Biochemist: The target is sulfide dehydrogenase from Gammaproteobacteria, with this sequence: MRMIFTLAACAGLMSGPILADELFNQGKDVFQQLAQPSCSICHTLNDAGSSGEIGPKLDDLKPTAEQVANAVTGGVGIMPAFEETLSAEQIKAVAHYVSTASRQ

The starting binder is a nanobody, numbered straight along its chain: QLQLVESGGGLVQAGGSLRLSCTASGSVLLMGWFRQGPGKEREFVAVIWLADGNTYYVDSVKGRFTISRDNAKNTLYLQMNSLKSEDTAVYYCAALSTVNSTAFYWGKGTRVTVSS

Structural biologist: Every structure and outcome here is a computed prediction, not a laboratory measurement.

Biochemist: The binder's Ser101 rests against target Pro37 and shares a backbone-to-backbone hydrogen bond with target Ser38. Does Ser101Pro weaken the interaction?

Structural biologist: Yes, the predicted interaction is far weaker. The variant cannot be placed reliably, so its contacts are unknown. Proline may restrict the shape this loop can take.

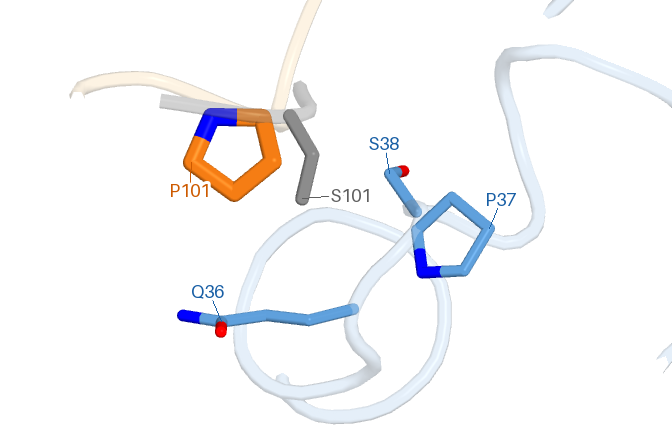
Ser101Pro is shown with the old side chain in gray, the new one in orange, and target Gln36, Pro37 and Ser38 in blue. Throughout, dashed lines are the polar contacts of just the one model drawn; the text goes by what most predictions agree on, which may be fewer bonds.

Biochemist: Should Ser101Phe, at that same serine, be avoided?

Structural biologist: Yes, predicted binding drops sharply, and no dependable binding mode emerges. An aromatic ring may be too bulky beside the target loop.

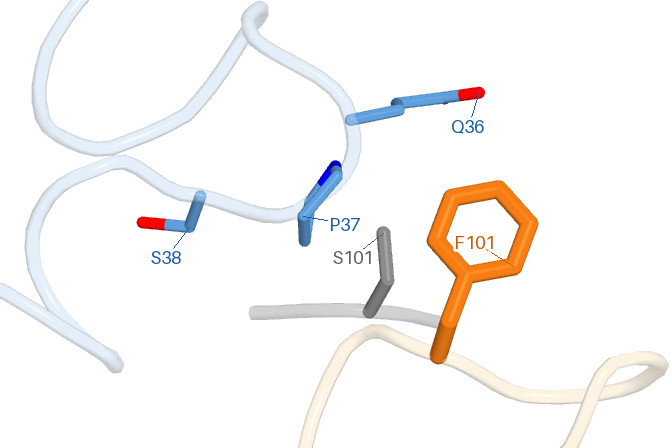
Ser101Phe is shown beside target Gln36, Pro37 and Ser38.

Biochemist: Ser101Pro + Ala103Glu also replaces an alanine that just grazes target Ile41. How does the pair change affinity?

Structural biologist: It probably lowers it greatly, and the docking is uncertain. Proline alone has a similar effect, so I can only say that glutamate does not rescue it.

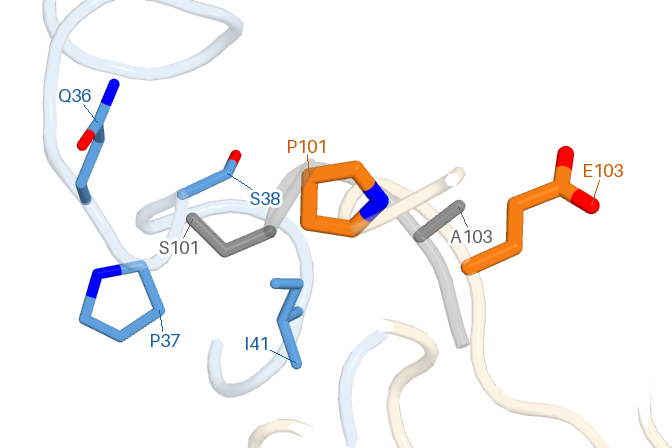
Ser101Pro + Ala103Glu is shown with target Gln36, Pro37, Ser38 and Ile41.

Biochemist: The binder's Phe104 lies against target Ile41. Does Phe104Leu weaken the interaction?

Structural biologist: Yes, severely, in the prediction. There is no trustworthy complex to inspect, but leucine is still hydrophobic, which suggests that the ring's size or flat face matters.

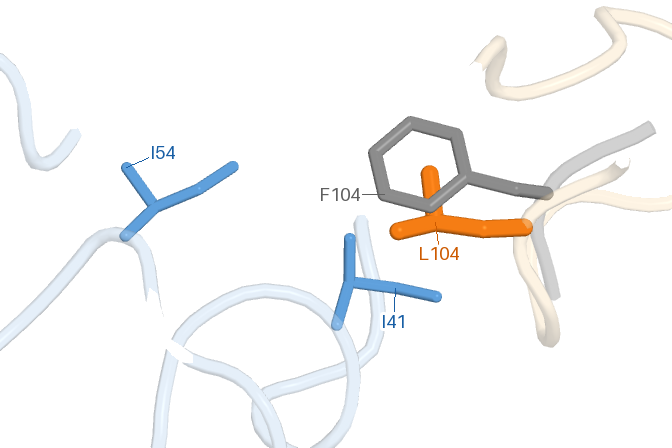
Phe104Leu appears with target Ile41 and Ile54.

Biochemist: The binder's Trp49 contacts target Pro37, Ile78 and Pro80 and hydrogen-bonds to the Ile78 backbone, while its Val99 has no stable contact. Should Trp49Ile + Val99Ala be avoided?

Structural biologist: Yes, expected binding falls steeply, with no clear placement. Losing tryptophan's broad ring and hydrogen bond is the likelier cause, although the two mutations are not separated.

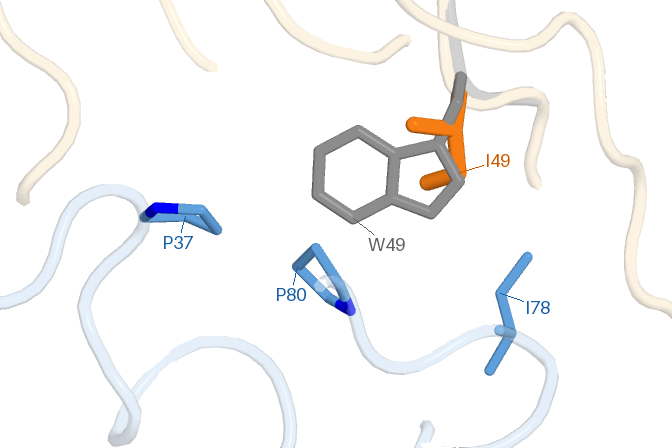
Trp49Ile is overlaid on the earlier design's pose, with target Pro37, Ile78 and Pro80.

Biochemist: The binder's Val47 only brushes target Ile54. How does Val47Ile change affinity?

Structural biologist: It probably leaves it about unchanged, so the starting design remains the current lead. The longer side chain does settle against Ile54, and binder Ser101 gains a hydrogen bond to target Gln36. Added contacts do not necessarily make a better design.

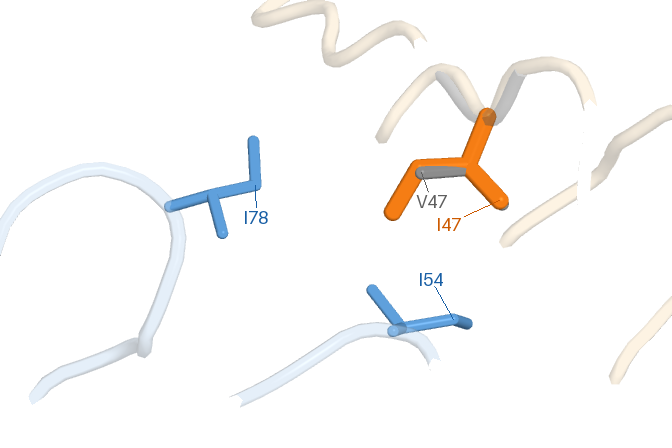
Val47Ile is shown near target Ile54 and Ile78.

Biochemist: Ser101Pro + Phe104Leu replaces both the serine at target Pro37 and Ser38 and the ring on target Ile41. Does it weaken the interaction?

Structural biologist: Yes, the modelled interaction is much weaker, and its geometry is unresolved. Each mutation is damaging alone, and neither appears to compensate for the other.

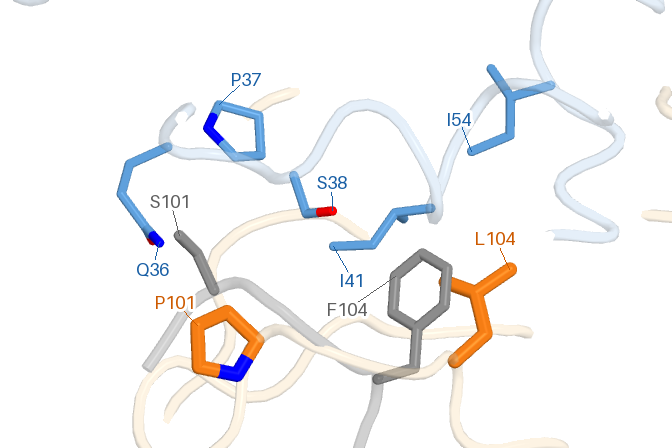
Ser101Pro + Phe104Leu appears with target Gln36, Pro37, Ser38, Ile41 and Ile54.

Biochemist: Staying with the serine at target Pro37 and Ser38, should Ser101Gln be avoided?

Structural biologist: No, it boosts predicted binding and becomes the current lead. Glutamine keeps the Pro37 contact and the backbone hydrogen bond, and binder Leu96 now reaches Pro37 too. A flexible polar side chain may let the loop seat better, though glutamine gains no partner of its own.

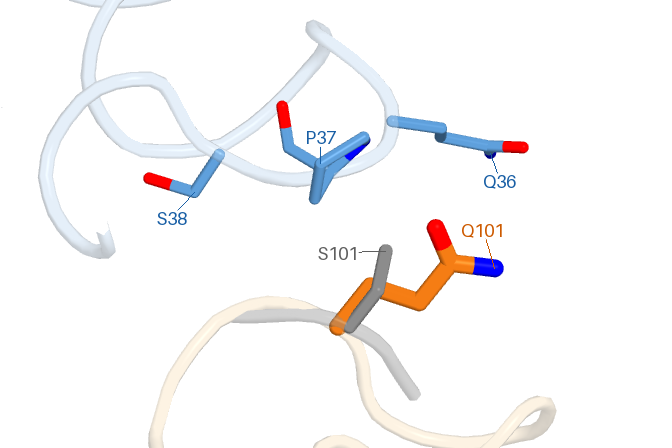
Ser101Gln is shown beside target Gln36, Pro37 and Ser38.

Biochemist: How does Trp49Tyr, replacing the ring that spans target Pro37, Ile78 and Pro80, change affinity?

Structural biologist: It probably lowers it drastically, and the binder has no well-defined position. Being aromatic seems insufficient. Tyrosine covers less surface, and its hydroxyl is unlikely to sit where tryptophan's NH bonds to the target backbone.

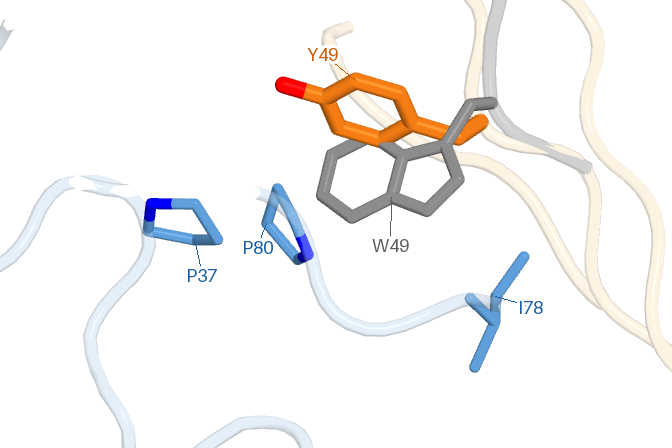
Trp49Tyr is overlaid on the earlier design's pose, with target Pro37, Ile78 and Pro80.

Biochemist: Trp49Phe + Leu96Phe changes that tryptophan and the leucine touching target Pro37 and Ile41. Does it weaken the interaction?

Structural biologist: Yes, a large loss is predicted, without a credible complex. Phenylalanine at 49 has no side-chain hydrogen bond donor, and at 96 it might crowd the target. Either could contribute.

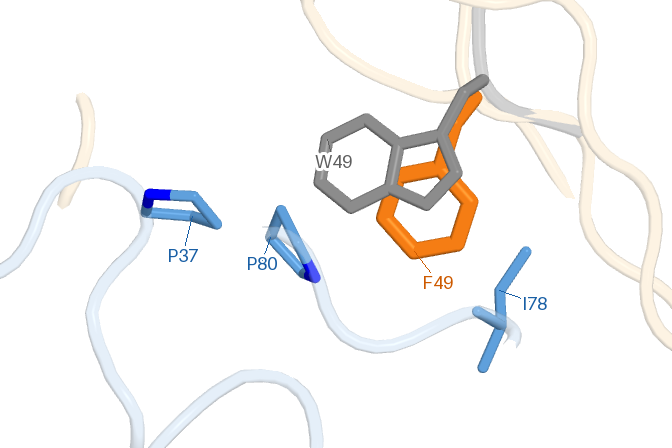
Trp49Phe is overlaid on the earlier design's pose, with target Pro37, Ile78 and Pro80.

Biochemist: The binder's Gln101 sits on target Pro37 and bonds through its backbone to target Ser38. Should Gln101Ile be avoided?

Structural biologist: Yes, computed binding drops heavily, and the contacts are too uncertain to read. A hydrophobic side chain that branches next to the backbone may fit poorly where the two main chains meet.

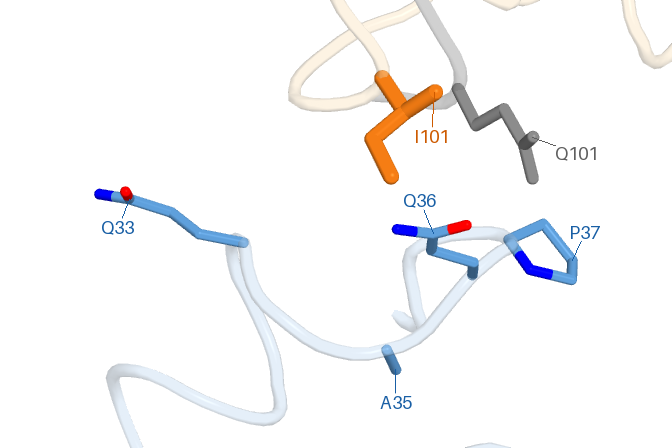
Gln101Ile appears with target Gln33, Ala35, Gln36 and Pro37.

Biochemist: The binder's Leu30 and Ala103 both skim target Ile41. How does Leu30Asp + Ala103Phe change affinity?

Structural biologist: It probably lowers it a great deal, leaving no convincing arrangement. A charge near hydrophobic Ile41 could be costly, as could the bulk at 103, and I cannot tell them apart.

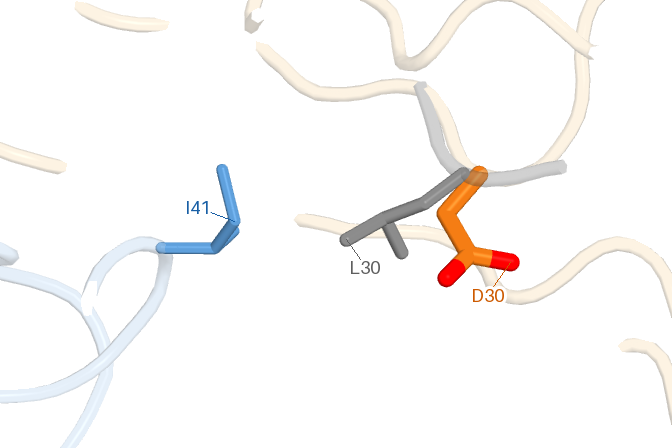
Leu30Asp is overlaid on the earlier design's pose, with target Ile41.

Biochemist: In the current lead, Leu29 has no persistent target contact, and Leu96 touches target Pro37 and Ile41. Does Leu29Ile + Leu96Val weaken the interaction?

Structural biologist: No, the predicted interaction tightens, and both mutations join Gln101 in the current lead. Ile29 now meets Pro37, while the shorter Val96 keeps only Ile41. The two may share this hydrophobic surface more comfortably, but the credit belongs to the pair.

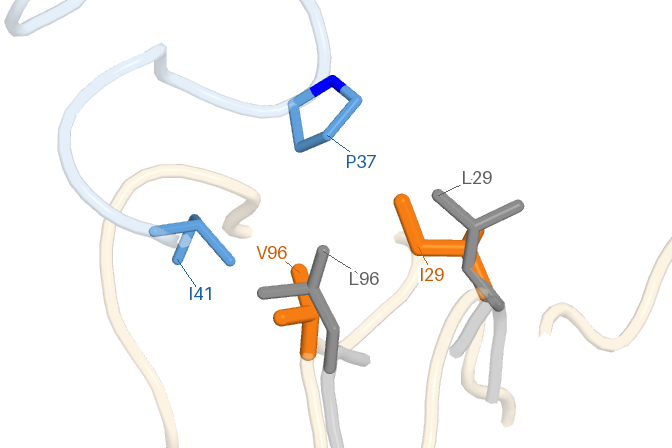
Leu29Ile + Leu96Val is shown with target Pro37 and Ile41.

Biochemist: The binder's Thr55 lightly touches target Ile78, as its Ala103 does target Ile41. Should Thr55His + Ala103Glu be avoided?

Structural biologist: No, expected binding improves, and both carry forward into the current lead. Each new residue still makes only glancing contact, but binder Asn54 gains a hydrogen bond to the backbone of target Gly77. The benefit may be indirect, and I cannot assign it to either mutation.

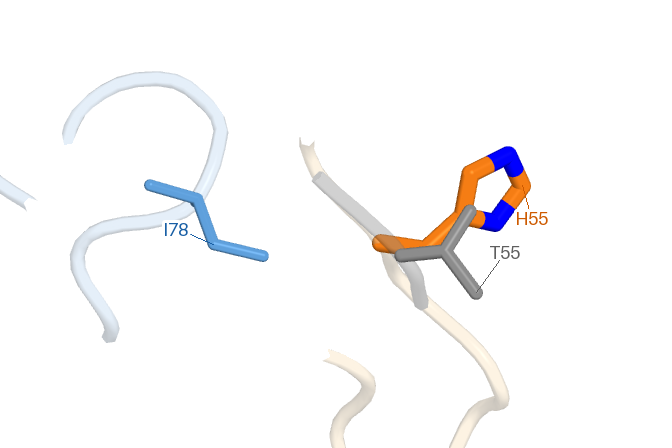
Thr55His is shown near target Ile78.

Biochemist: His55Thr + Thr102His changes the histidine skirting target Ile78 and a threonine resting on target Ser38. How does that change affinity?

Structural biologist: It probably lowers it, so the current lead stays. Thr55 hardly reaches Ile78. His102 trades Ser38 for contact with target Gln33 and a hydrogen bond to the backbone of target Gln32, and binder Tyr56 picks up target Ile54. Losing the Ser38 contact or His55 may outweigh those gains.

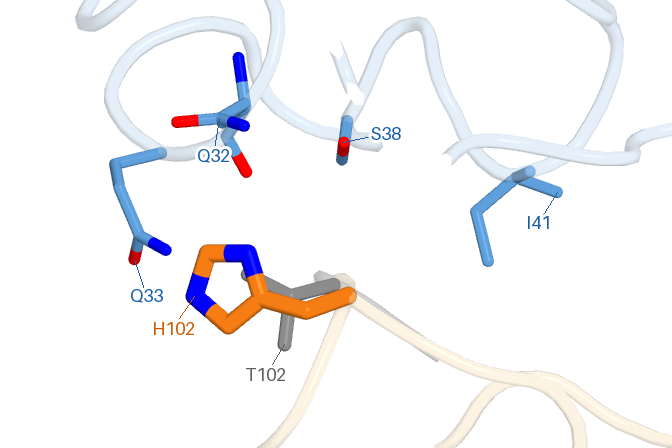
Thr102His appears with target Gln32, Gln33, Ser38 and Ile41.

Biochemist: The binder's Asn54 bonds to target Gly77 and touches Ile78, while its Gln101 engages target Pro37 and Ser38. Does Asn54Ser + Gln101Val weaken the interaction?

Structural biologist: Yes, it is predicted to be far weaker, with no reliable docking. Valine branches early, like isoleucine, and serine may be too short to reach Gly77. Neither effect is isolated.

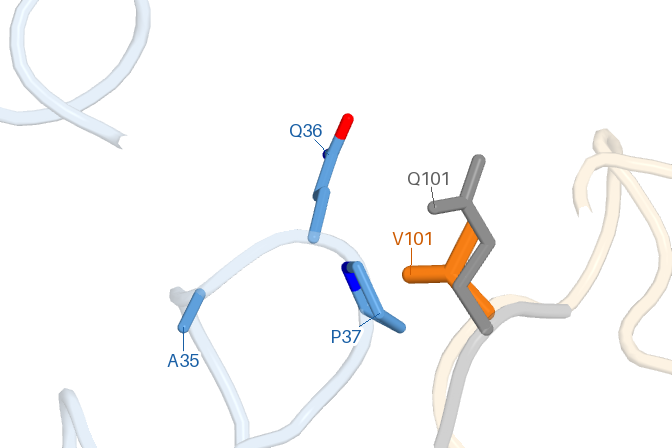
Gln101Val is shown beside target Ala35, Gln36 and Pro37.

Biochemist: Should Gln101Pro, again at the contact with target Pro37 and Ser38, be avoided?

Structural biologist: Yes, predicted binding drops, though less steeply than with proline in the starting design. Pro101 touches target Gln36 and Pro37 and keeps the backbone hydrogen bond to Ser38, presumably through its carbonyl. The contacts therefore do not explain the loss, although reduced loop flexibility might.

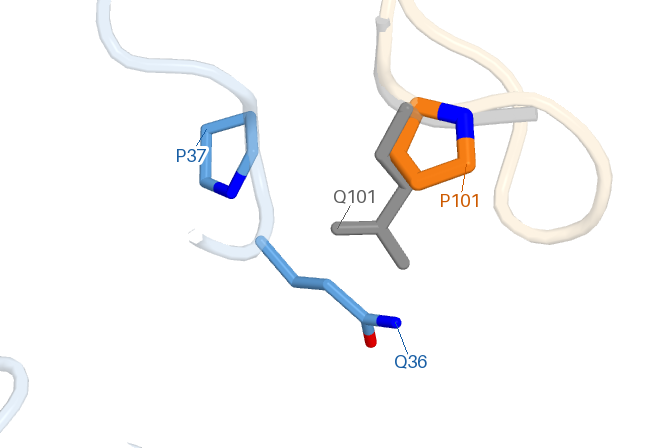
Gln101Pro is shown beside target Gln36 and Pro37.

Biochemist: The binder's Leu30 and His55 make marginal contact with target Ile41 and Ile78, respectively. How does Leu30Met + His55Thr change affinity?

Structural biologist: It probably lowers it, and neither mutation is kept. Binder Met30 and Tyr56 both reach target Ile54, but binder Val47 loses its contact with Ile78, and Thr55 stays peripheral. That shift may be a poor trade. Both variants that restore Thr55 fare worse, which hints that histidine helps, though each carries another mutation.

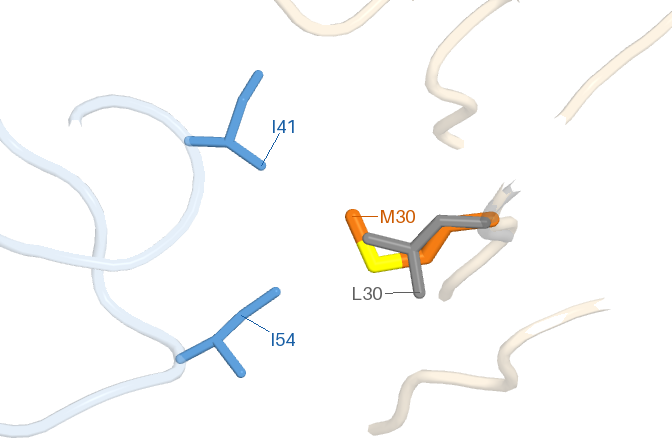
Leu30Met appears with target Ile41 and Ile54.

Biochemist: Which design comes out best overall?

Structural biologist: The one carrying Leu29Ile + Thr55His + Leu96Val + Ser101Gln + Ala103Glu. It ranks far above the start, and its interface is predicted with confidence. Its sequence is: QLQLVESGGGLVQAGGSLRLSCTASGSVILMGWFRQGPGKEREFVAVIWLADGNHYYVDSVKGRFTISRDNAKNTLYLQMNSLKSEDTAVYYCAAVSTVNQTEFYWGKGTRVTVSS

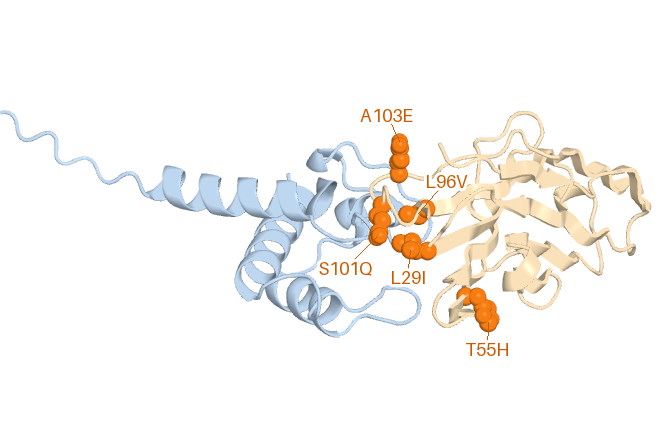
The whole final complex is shown with the target in pale blue, the binder in pale orange, and side chains that differ from the start as orange spheres.

Biochemist: So what does this target want from a binder?

Structural biologist: The predictions favor closely fitted hydrophobic side chains over its prolines and isoleucines, together with hydrogen bonds to its loop backbones. Binder Trp49 does both, bridging target Pro37, Ile78 and Pro80. Binder Phe104 covers target Ile41 and Ile54, and the aliphatic pair Ile29 and Val96 meets target Pro37 and Ile41. The binder's Phe44, Val47 and Tyr56 complete the cover of target Ile54 and Ile78, with the Phe44 backbone also bonding to target Glu53.

Among the binder's polar positions, they favor glutamine at 101, whose backbone pairs with target Ser38, and His55 together with Glu103 at the rim. The best design also keeps Asn54 bonded to target Gly77 and Thr102 against Ser38.

They argue against replacing binder Trp49, shrinking Phe104 to leucine, or putting proline, phenylalanine or an early-branching hydrophobic residue at 101. Changes at binder positions 30, 54 and 102 also look unfavorable, though that evidence comes only from paired mutations.